The target is a ferritin-like protein from Actinomycetaceae. Its binding site lies on helices, where aromatic residues such as Phe45, Trp142 and Phe143 sit among polar ones such as Glu136, Gln140 and Arg150. A 93-residue minibinder meets this surface mainly with its third and fourth helices and the loop between them.

Target sequence: MKNMSNKVVEDALQQGLVDLNALALQGKQIHWNLEGEGFQVLHEFLDTIITLARTSYDDLAERLVAIGGQPDGRAKTIADTTVLKPLDKGYIQVKKGYEVYEAALMAVSNKMKEFIPAVDDVDPLSSDLLIGTARELEKQAWFLRAHLGRLGK

Starting binder sequence: DEDDEGVTPEEREELAEELEKVMKEAEELWKEVEKNPDFVKRNVKLQISYKSILLMYKIYKKGLLSFSETAEFVEHIEEFIEDLSEEYEEFLQ

Structure prediction before any mutation:
């Protein structure tokens, strides 16, 4: 065992990987069920963000292994522990798709930011990974907000 | 926010010129880094960021961004250029 005081780092990496996994799943759920004018643009944003989420949770899981942790990406664990609110089943209107997914991006980013100060005290490499991930999530959220602000004008 | 209120035609043109300038700079830099496929494969997040910028640029060209949104977009492109330059310089060392 490398470092018994790594609990906060392991918790942060684990929470991040389950939330990013849930983010990717919800992105696909919205992608398949979009309905309404302008859905093509949101489809493209969703595909891009899903790739970001999947790349990012792999990065977090690999870091967790590197510090002696055991990533838990089982479907039940994701469903039980993610900070994301579950989506309703069924078709989703484009405007609502923007709103829901922007909120999901910010929820994942905000949760990571809660961990960052404590992680930085113990493991700057893991902190850097979380910071970079949160930055990219917030950039994507901004892109969705910018387009959402144009709807109905 | 009071989008476009009080914005002069000269200010609108200046921002549009700045956006085209940073967009061209981003495109030229990306073309340079693409010469190194290993860099692109290792920097998926930068590739994703560039794809998002290209998509937002399409929205901008349709006239769908306000003045303040366009100004924020310029800032995001500038940050992308800085990040890409830093990562590429490190890759080349």
């Amino acid at each position: 065992m490398k470092n018994m005081s790594n609990k906060v780092v392991e918790d942060a990496l684990q929470q991040g990987l389950v939330d990013l996994n849930a983010l990717a799943l919800q992105g696909k759920q919205i992608h398949w069920n979009l309905e309404g004018e302008g859905f093509q643009v949101l489809h493209e944003f969703l595909d891009t963000i899903i790739t970001l989420a999947r790349t990012s949770y792999d990065d977090l899981a690999e870091r967790l292994v590197a510090i002696g942790g055991q990533p838990d990406g089982r479907a039940k664990t994701i469903a039980d522990t993610t900070v994301l609110k579950p989506l309703d089943k069924g078709y989703i209107q484009v405007k609502k798709g923007y709103e829901v997914y922007e909120a999901a991006l910010m929820a994942v980013s905000n949760k990571m930011k809660e961990f960052i100060p404590a992680v930085d005290d113990v493991d700057p490499l893991s902190s850097d990974l979380l910071i970079g991930t949160a930055r990219e999530l917030e950039k994507q959220a901004w892109f969705l907000r910018a387009h959402l602000g144009r709807l109905g004008k | 926010d009071e989008d476009d209120e009080g914005v002069t035609p000269e200010e609108r043109e200046e921002l549009a010129e700045e956006l085209e300038k940073v967009m061209k700079e981003a495109e030229e830099l990306w073309k340079e880094v693409e010469k190194n496929p290993d860099f692109v494969k290792r920097n998926v997040k930068l590739q994703i960021s560039y794809k998002s910028i290209l998509l937002m640029y399409k929205i901008y060209k349709k006239g769908l961004l306000s003045f303040s949104e366009t100004a924020e977009f310029v800032e995001h492109i500038e940050e992308f250029i800085e990040d890409l330059s830093e990562e590429y310089e490190e890759f080349l060392q």

All structures and binding changes here are computed, and none has been checked by measurement. Edits are always to the binder, and each variant is compared with the working design, the best one so far.

## Variant 1: positions 48 and 79

Ile48→Thr + Glu79→Gln is predicted to make no difference to binding. On helix 3, Ile48 rests against the target's Thr48, Thr51 and Leu52, and the smaller threonine loses Thr51. On helix 4, glutamine gives up Glu79's salt bridge to target Arg135 and its contact with Lys139. Binder Asp1 gains a bridge to target Arg150, which may compensate.

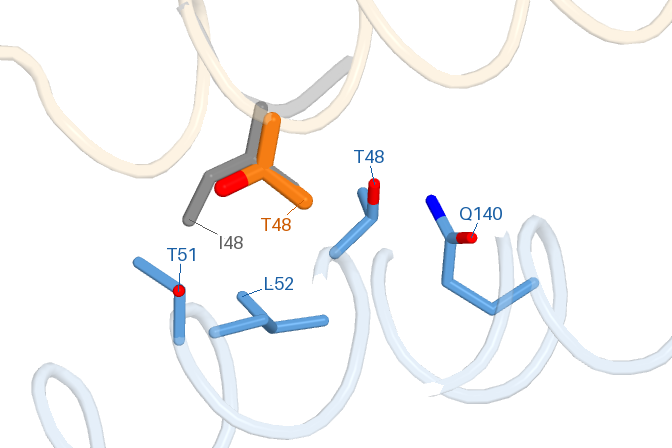
Ile48→Thr beside target Thr48, Thr51, Leu52 and Gln140, with the old side chain gray, the new one orange and target residues blue. In every panel, a dashed line is a polar contact in that particular model; the text goes by what most predictions agree on, which may be fewer bonds.

## Variant 2: positions 53 and 64

In computed binding, Ile53→Met + Leu64→Lys is probably indistinguishable from the working design. Either side chain at 53 only grazes target Phe143. In the loop, Lys64 keeps leucine's contact and backbone hydrogen bond with target Arg150. It adds a hydrogen bond to the backbone of target Lys153, without evident benefit.

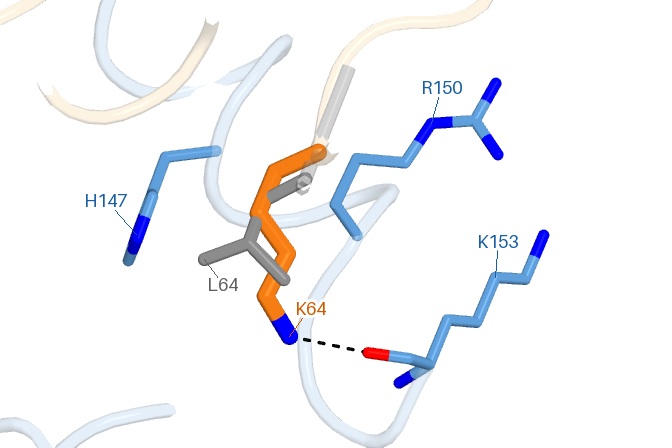
Leu64→Lys beside target His147, Arg150 and Lys153.

## Variant 3: positions 63 and 73

What Gly63→Ala + Phe73→Val produces in the prediction is weaker binding. The variant cannot be placed reliably, so its contacts are unknown. Phe73 lies against target Trp142 and Phe143, which valine may be too short to cover. Gly63 has no lasting target contact, but alanine could strain the loop, so either edit may be responsible.

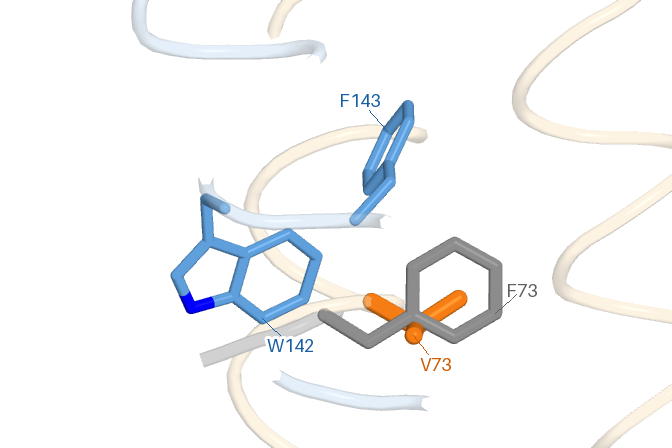
Phe73→Val beside target Trp142 and Phe143.

## Variant 4: positions 52 and 64

With Ser52→Tyr + Leu64→Asp, the modelled hold on the target is looser, and the binder's placement is uncertain. Ser52 hydrogen-bonds to target Gln140 and sits against Phe143, where tyrosine may be too bulky. Aspartate at 64 could attract target Arg150, but offers less nonpolar surface than leucine.

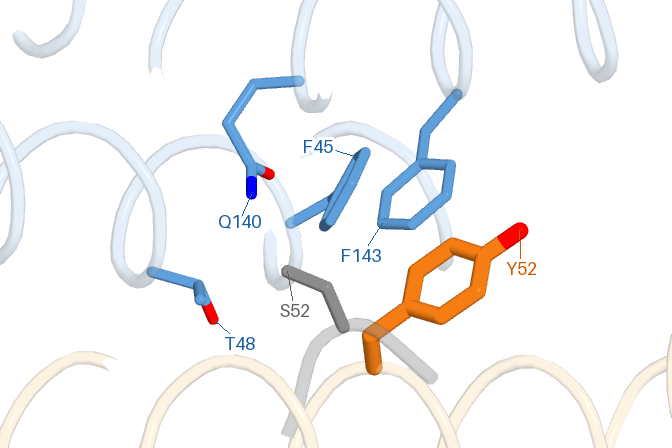
Ser52→Tyr beside target Phe45, Thr48, Gln140 and Phe143.

## Variant 5: positions 72 and 76

What Glu72→Leu + His76→Arg is expected to do to binding is weaken it. Both original residues lean on target Trp142, and Glu72 also hydrogen-bonds to it, which leucine's side chain cannot do. The model yields no dependable complex, and the effects of the two edits cannot be separated.

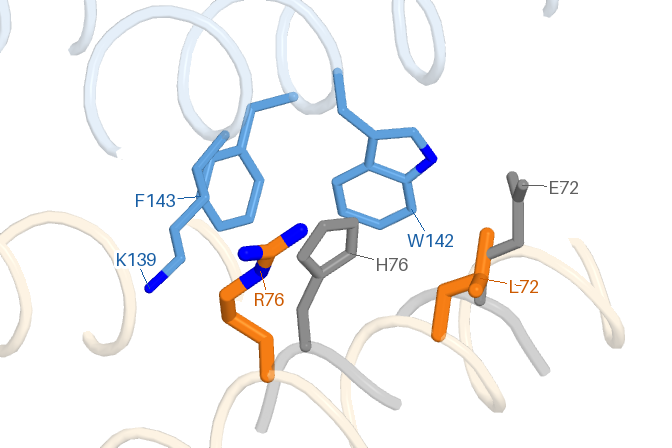
Glu72→Leu + His76→Arg beside target Lys139, Trp142 and Phe143.

## Variant 6: position 66

For Ser66→Ala, predicted binding moves neither up nor down. Both side chains only brush target Arg150 from the loop, so the serine hydroxyl seems to contribute little.

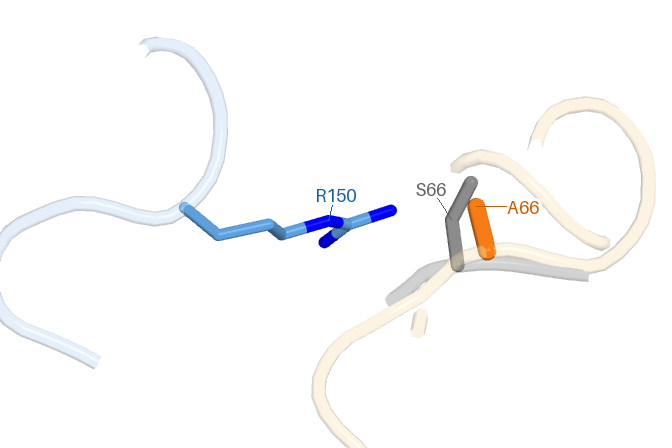
Ser66→Ala beside target Arg150.

## Variant 7: positions 72 and 79

Glu72→Lys + Glu79→Gln is expected to leave binding about the same. The edits remove the carboxylates that hydrogen-bond to target Trp142 and pair with target Arg135. Lysine's long chain might still lie along the tryptophan ring, but the modelled arrangement is too doubtful to tell.

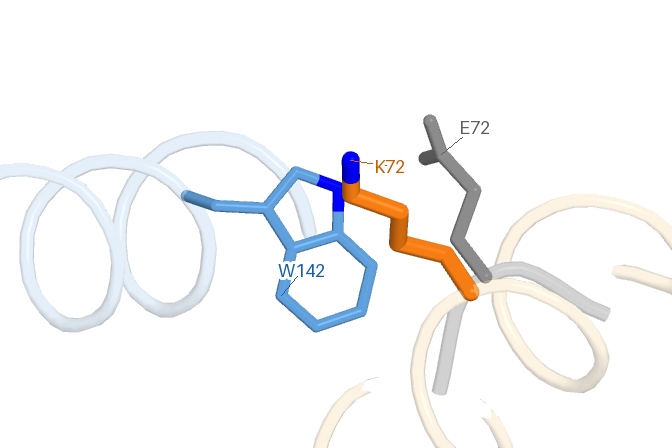
Glu72→Lys beside target Trp142.

## Variant 8: position 44

Val44→Ile is predicted to bind on a par with the working design. Both residues touch target Thr55 from helix 3, and the extra carbon finds no new partner. The bridge from binder Asp1 to target Arg150 appears again, without a predicted gain.

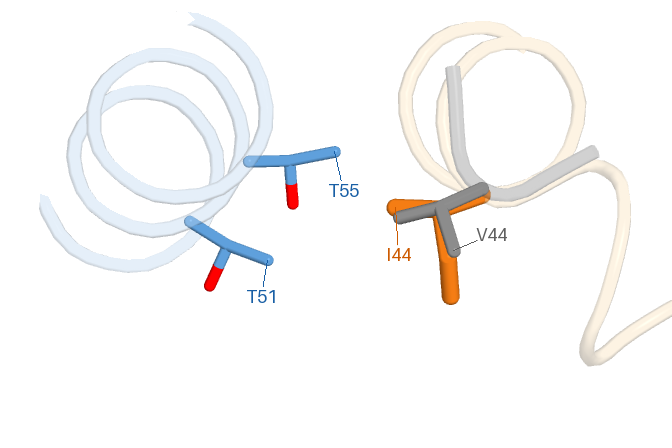
Val44→Ile beside target Thr51 and Thr55.

## Variant 9: positions 3 and 48

Asp3→Asn + Ile48→Leu produces essentially unaltered binding in the prediction. Asp3, in the N-terminal tail, hardly reaches target Lys153, so its charge may matter little. Leucine preserves the size and nonpolar character of Ile48, though its fit is unclear because the complex is poorly defined.

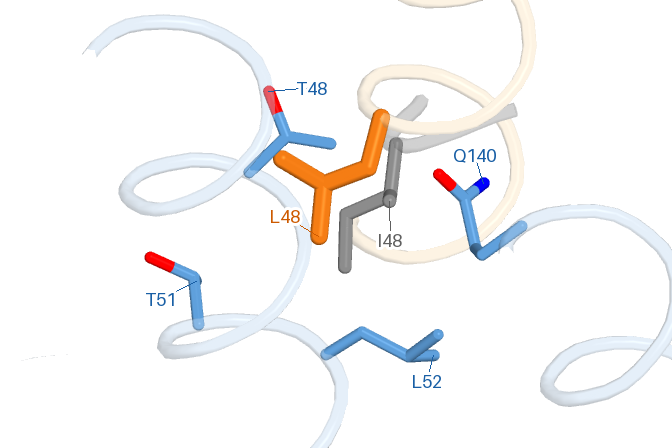
Ile48→Leu beside target Thr48, Thr51, Leu52 and Gln140.

## Variant 10: position 48

The Ile48→Val variant's predicted hold on the target is firmer. Valine touches the same target residues, Thr48, Thr51 and Leu52, so its own contacts do not explain the gain. Elsewhere, binder Lys45 now reaches target Thr55, and binder Leu64 reaches target Lys153. A smaller side chain that stays nonpolar, unlike threonine, may let the helix settle better. This variant becomes the working design.

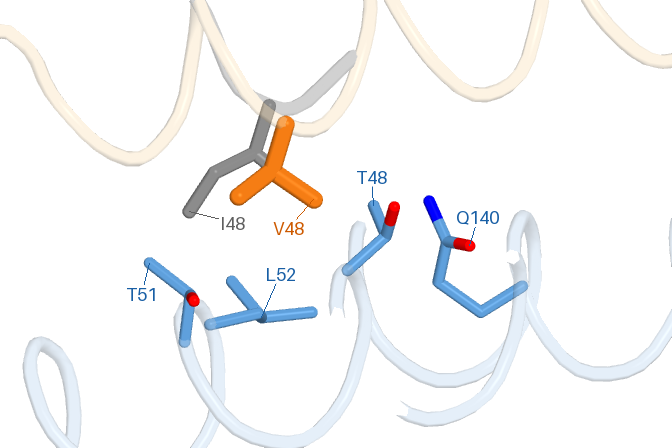
Ile48→Val beside target Thr48, Thr51, Leu52 and Gln140.

## Variant 11: positions 49 and 69

Ser49→Asn + Glu69→Val is expected to strengthen binding greatly. Ser49 scarcely meets target Glu136, whereas asparagine's longer amide side chain hydrogen-bonds to both Glu136 and Gln140. Glu69, which in the working design forms a salt bridge with target Arg150, gives way to a valine nestled against target Trp142 and Ala146.

Binder Ile53 and Leu65 also settle against target Phe143 and His147 respectively, while binder Lys45 loses target Thr55 and Ser56. Better polar pairing and better nonpolar fit could both contribute, and neither edit is tested alone. Both are carried forward.

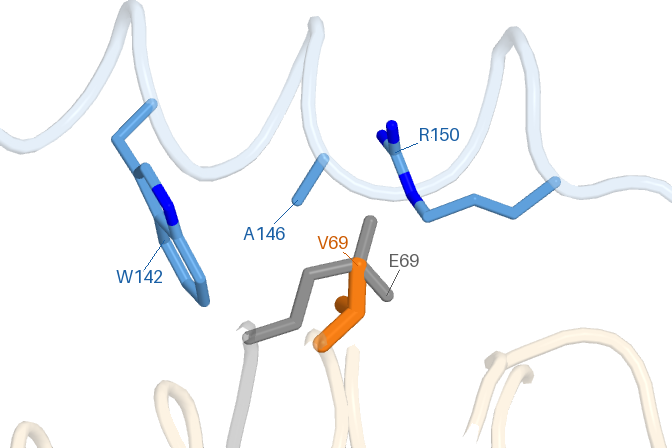
Glu69→Val beside target Trp142, Ala146 and Arg150.

## Variant 12: positions 52 and 76

For Ser52→Asp + His76→Glu, the predicted direction of binding is steeply downward, and no trustworthy complex emerges. The edits put negative charge where Ser52 meets target Gln140 and Phe143, and where His76 meets target Trp142. Stripping water from carboxylates beside aromatic rings is probably costly. Like tyrosine, aspartate may also crowd the space that serine fills.

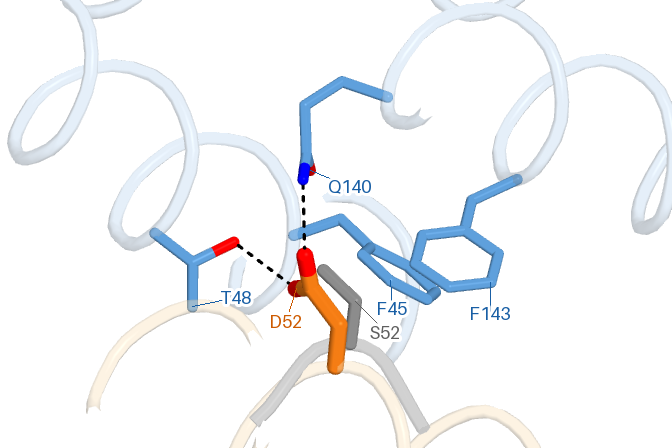
Ser52→Asp beside target Phe45, Thr48, Gln140 and Phe143.

## Variant 13: positions 27 and 76

Glu27→Lys + His76→Arg is predicted to improve binding. Position 27, on helix 1, has no stable target contact before or after. Arg76 keeps histidine's contact with target Trp142, and its positive charge may interact favorably with the ring, although Lys27 could also help indirectly. Binder Leu55 gains target Val41, while binder Lys45 loses target Leu52.

Arg76 also appeared in variant 5, so the predicted loss there may reflect Leu72 or the different background. Both edits join the working design.

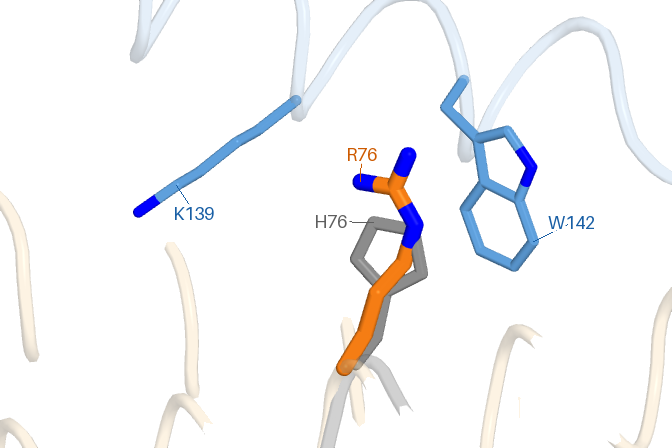
His76→Arg beside target Lys139 and Trp142.

## Variant 14: position 72

Glu72→Val is modelled as far looser on the target than the working design. Valine still touches target Trp142 but loses the hydrogen bond. Farther away, binder Lys51 and Leu55 lose target Thr48 and Val41 respectively. The missing bond may be only part of the reason, since the Lys72 variant, though uncertain, held level. A long side chain with a polar tip may suit this position better than valine or leucine.

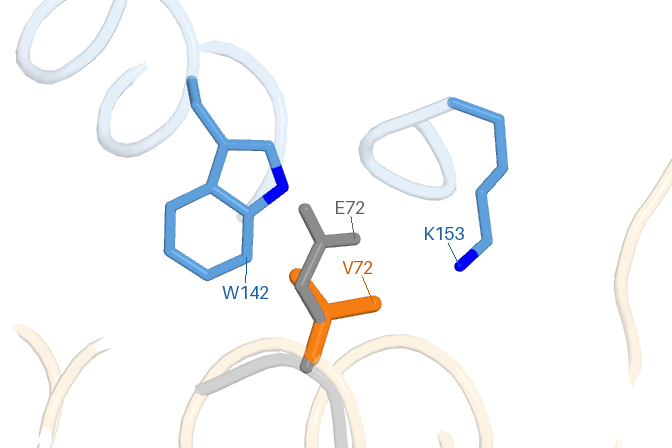
Glu72→Val beside target Trp142 and Lys153.

## Variant 15: positions 53 and 73

Ile53→Ala + Phe73→Gln produces much weaker predicted binding, with no reliable placement. In the working design, both original residues press against target Phe143, and Phe73 also covers Trp142. Shrinking one and making the other polar probably leaves these rings poorly covered, though each edit's share is unknown.

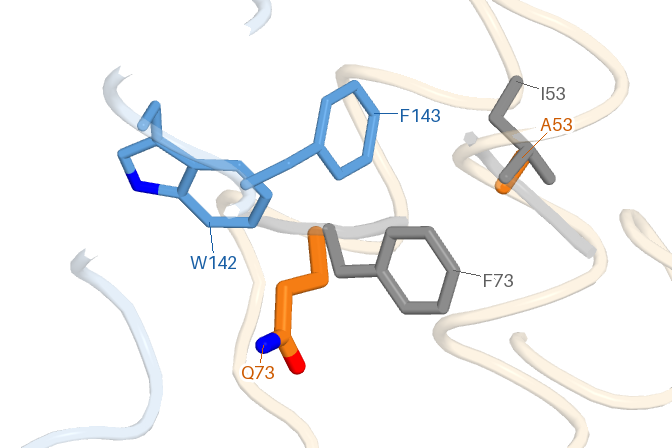
Ile53→Ala + Phe73→Gln beside target Trp142 and Phe143, with the variant laid onto the earlier design's pose.

## Variant 16: positions 66 and 69

With Ser66→Trp + Val69→Leu, the modelled hold on the target is much looser. Trp66 adds a hydrogen bond to the backbone of target Gly149, and Leu69 keeps target Ala146 but loses Trp142. Binder Asp83 gains a salt bridge to target Lys139, yet binder Asp1, Lys51 and Leu55 all lose contacts. The added bulk at either position may shift the binder enough to outweigh the new bonds.

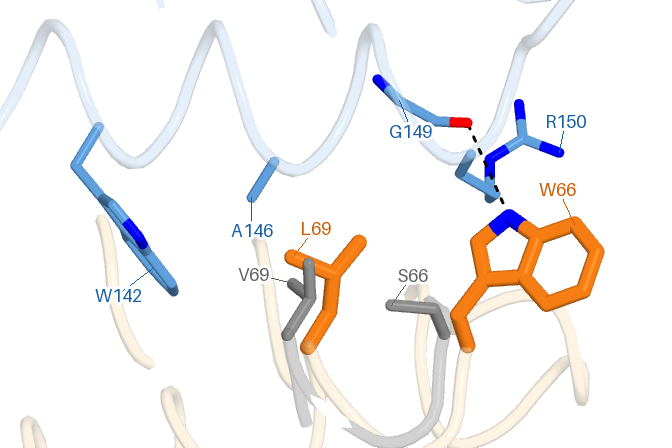
Ser66→Trp + Val69→Leu beside target Trp142, Ala146, Gly149 and Arg150.

## What this target wants

The best design overall is variant 13, which carries Glu27→Lys + Ile48→Val + Ser49→Asn + Glu69→Val + His76→Arg. It is predicted to bind far better than the starting design, and its interface is modelled with confidence.

Final binder sequence: DEDDEGVTPEEREELAEELEKVMKEAKELWKEVEKNPDFVKRNVKLQVNYKSILLMYKIYKKGLLSFSVTAEFVERIEEFIEDLSEEYEEFLQ

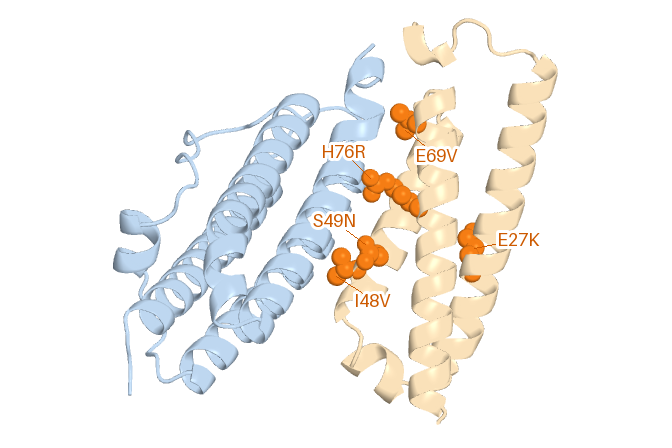
The whole final complex, with the target pale blue, the binder pale orange and the side chains that differ from the start as orange spheres.

The predictions favor close nonpolar cover of the target's Trp142 and Phe143, supplied by binder Ile53, Met56, Val69 and Phe73. At the tryptophan they also favor long, polar-tipped side chains: Glu72, which hydrogen-bonds to it, and Arg76, which lies against it.

Along helix 3, they favor a compact valine at 48, an asparagine at 49 that reaches target Glu136 and Gln140, and a small, neutral serine at 52. Binder Leu55 and Ile59, never edited, cover target Val41 and Phe45. The loop holds target Arg150 through backbone hydrogen bonds, aided by salt bridges from the acidic tail.

The predictions disfavor valine or leucine at 72, bulk or negative charge at 52, a smaller or polar residue at 73, and enlarging 66 and 69 together. Apart from Val72 and Val48, these preferences for or against an edit come from paired changes, so they are less certain for any single position.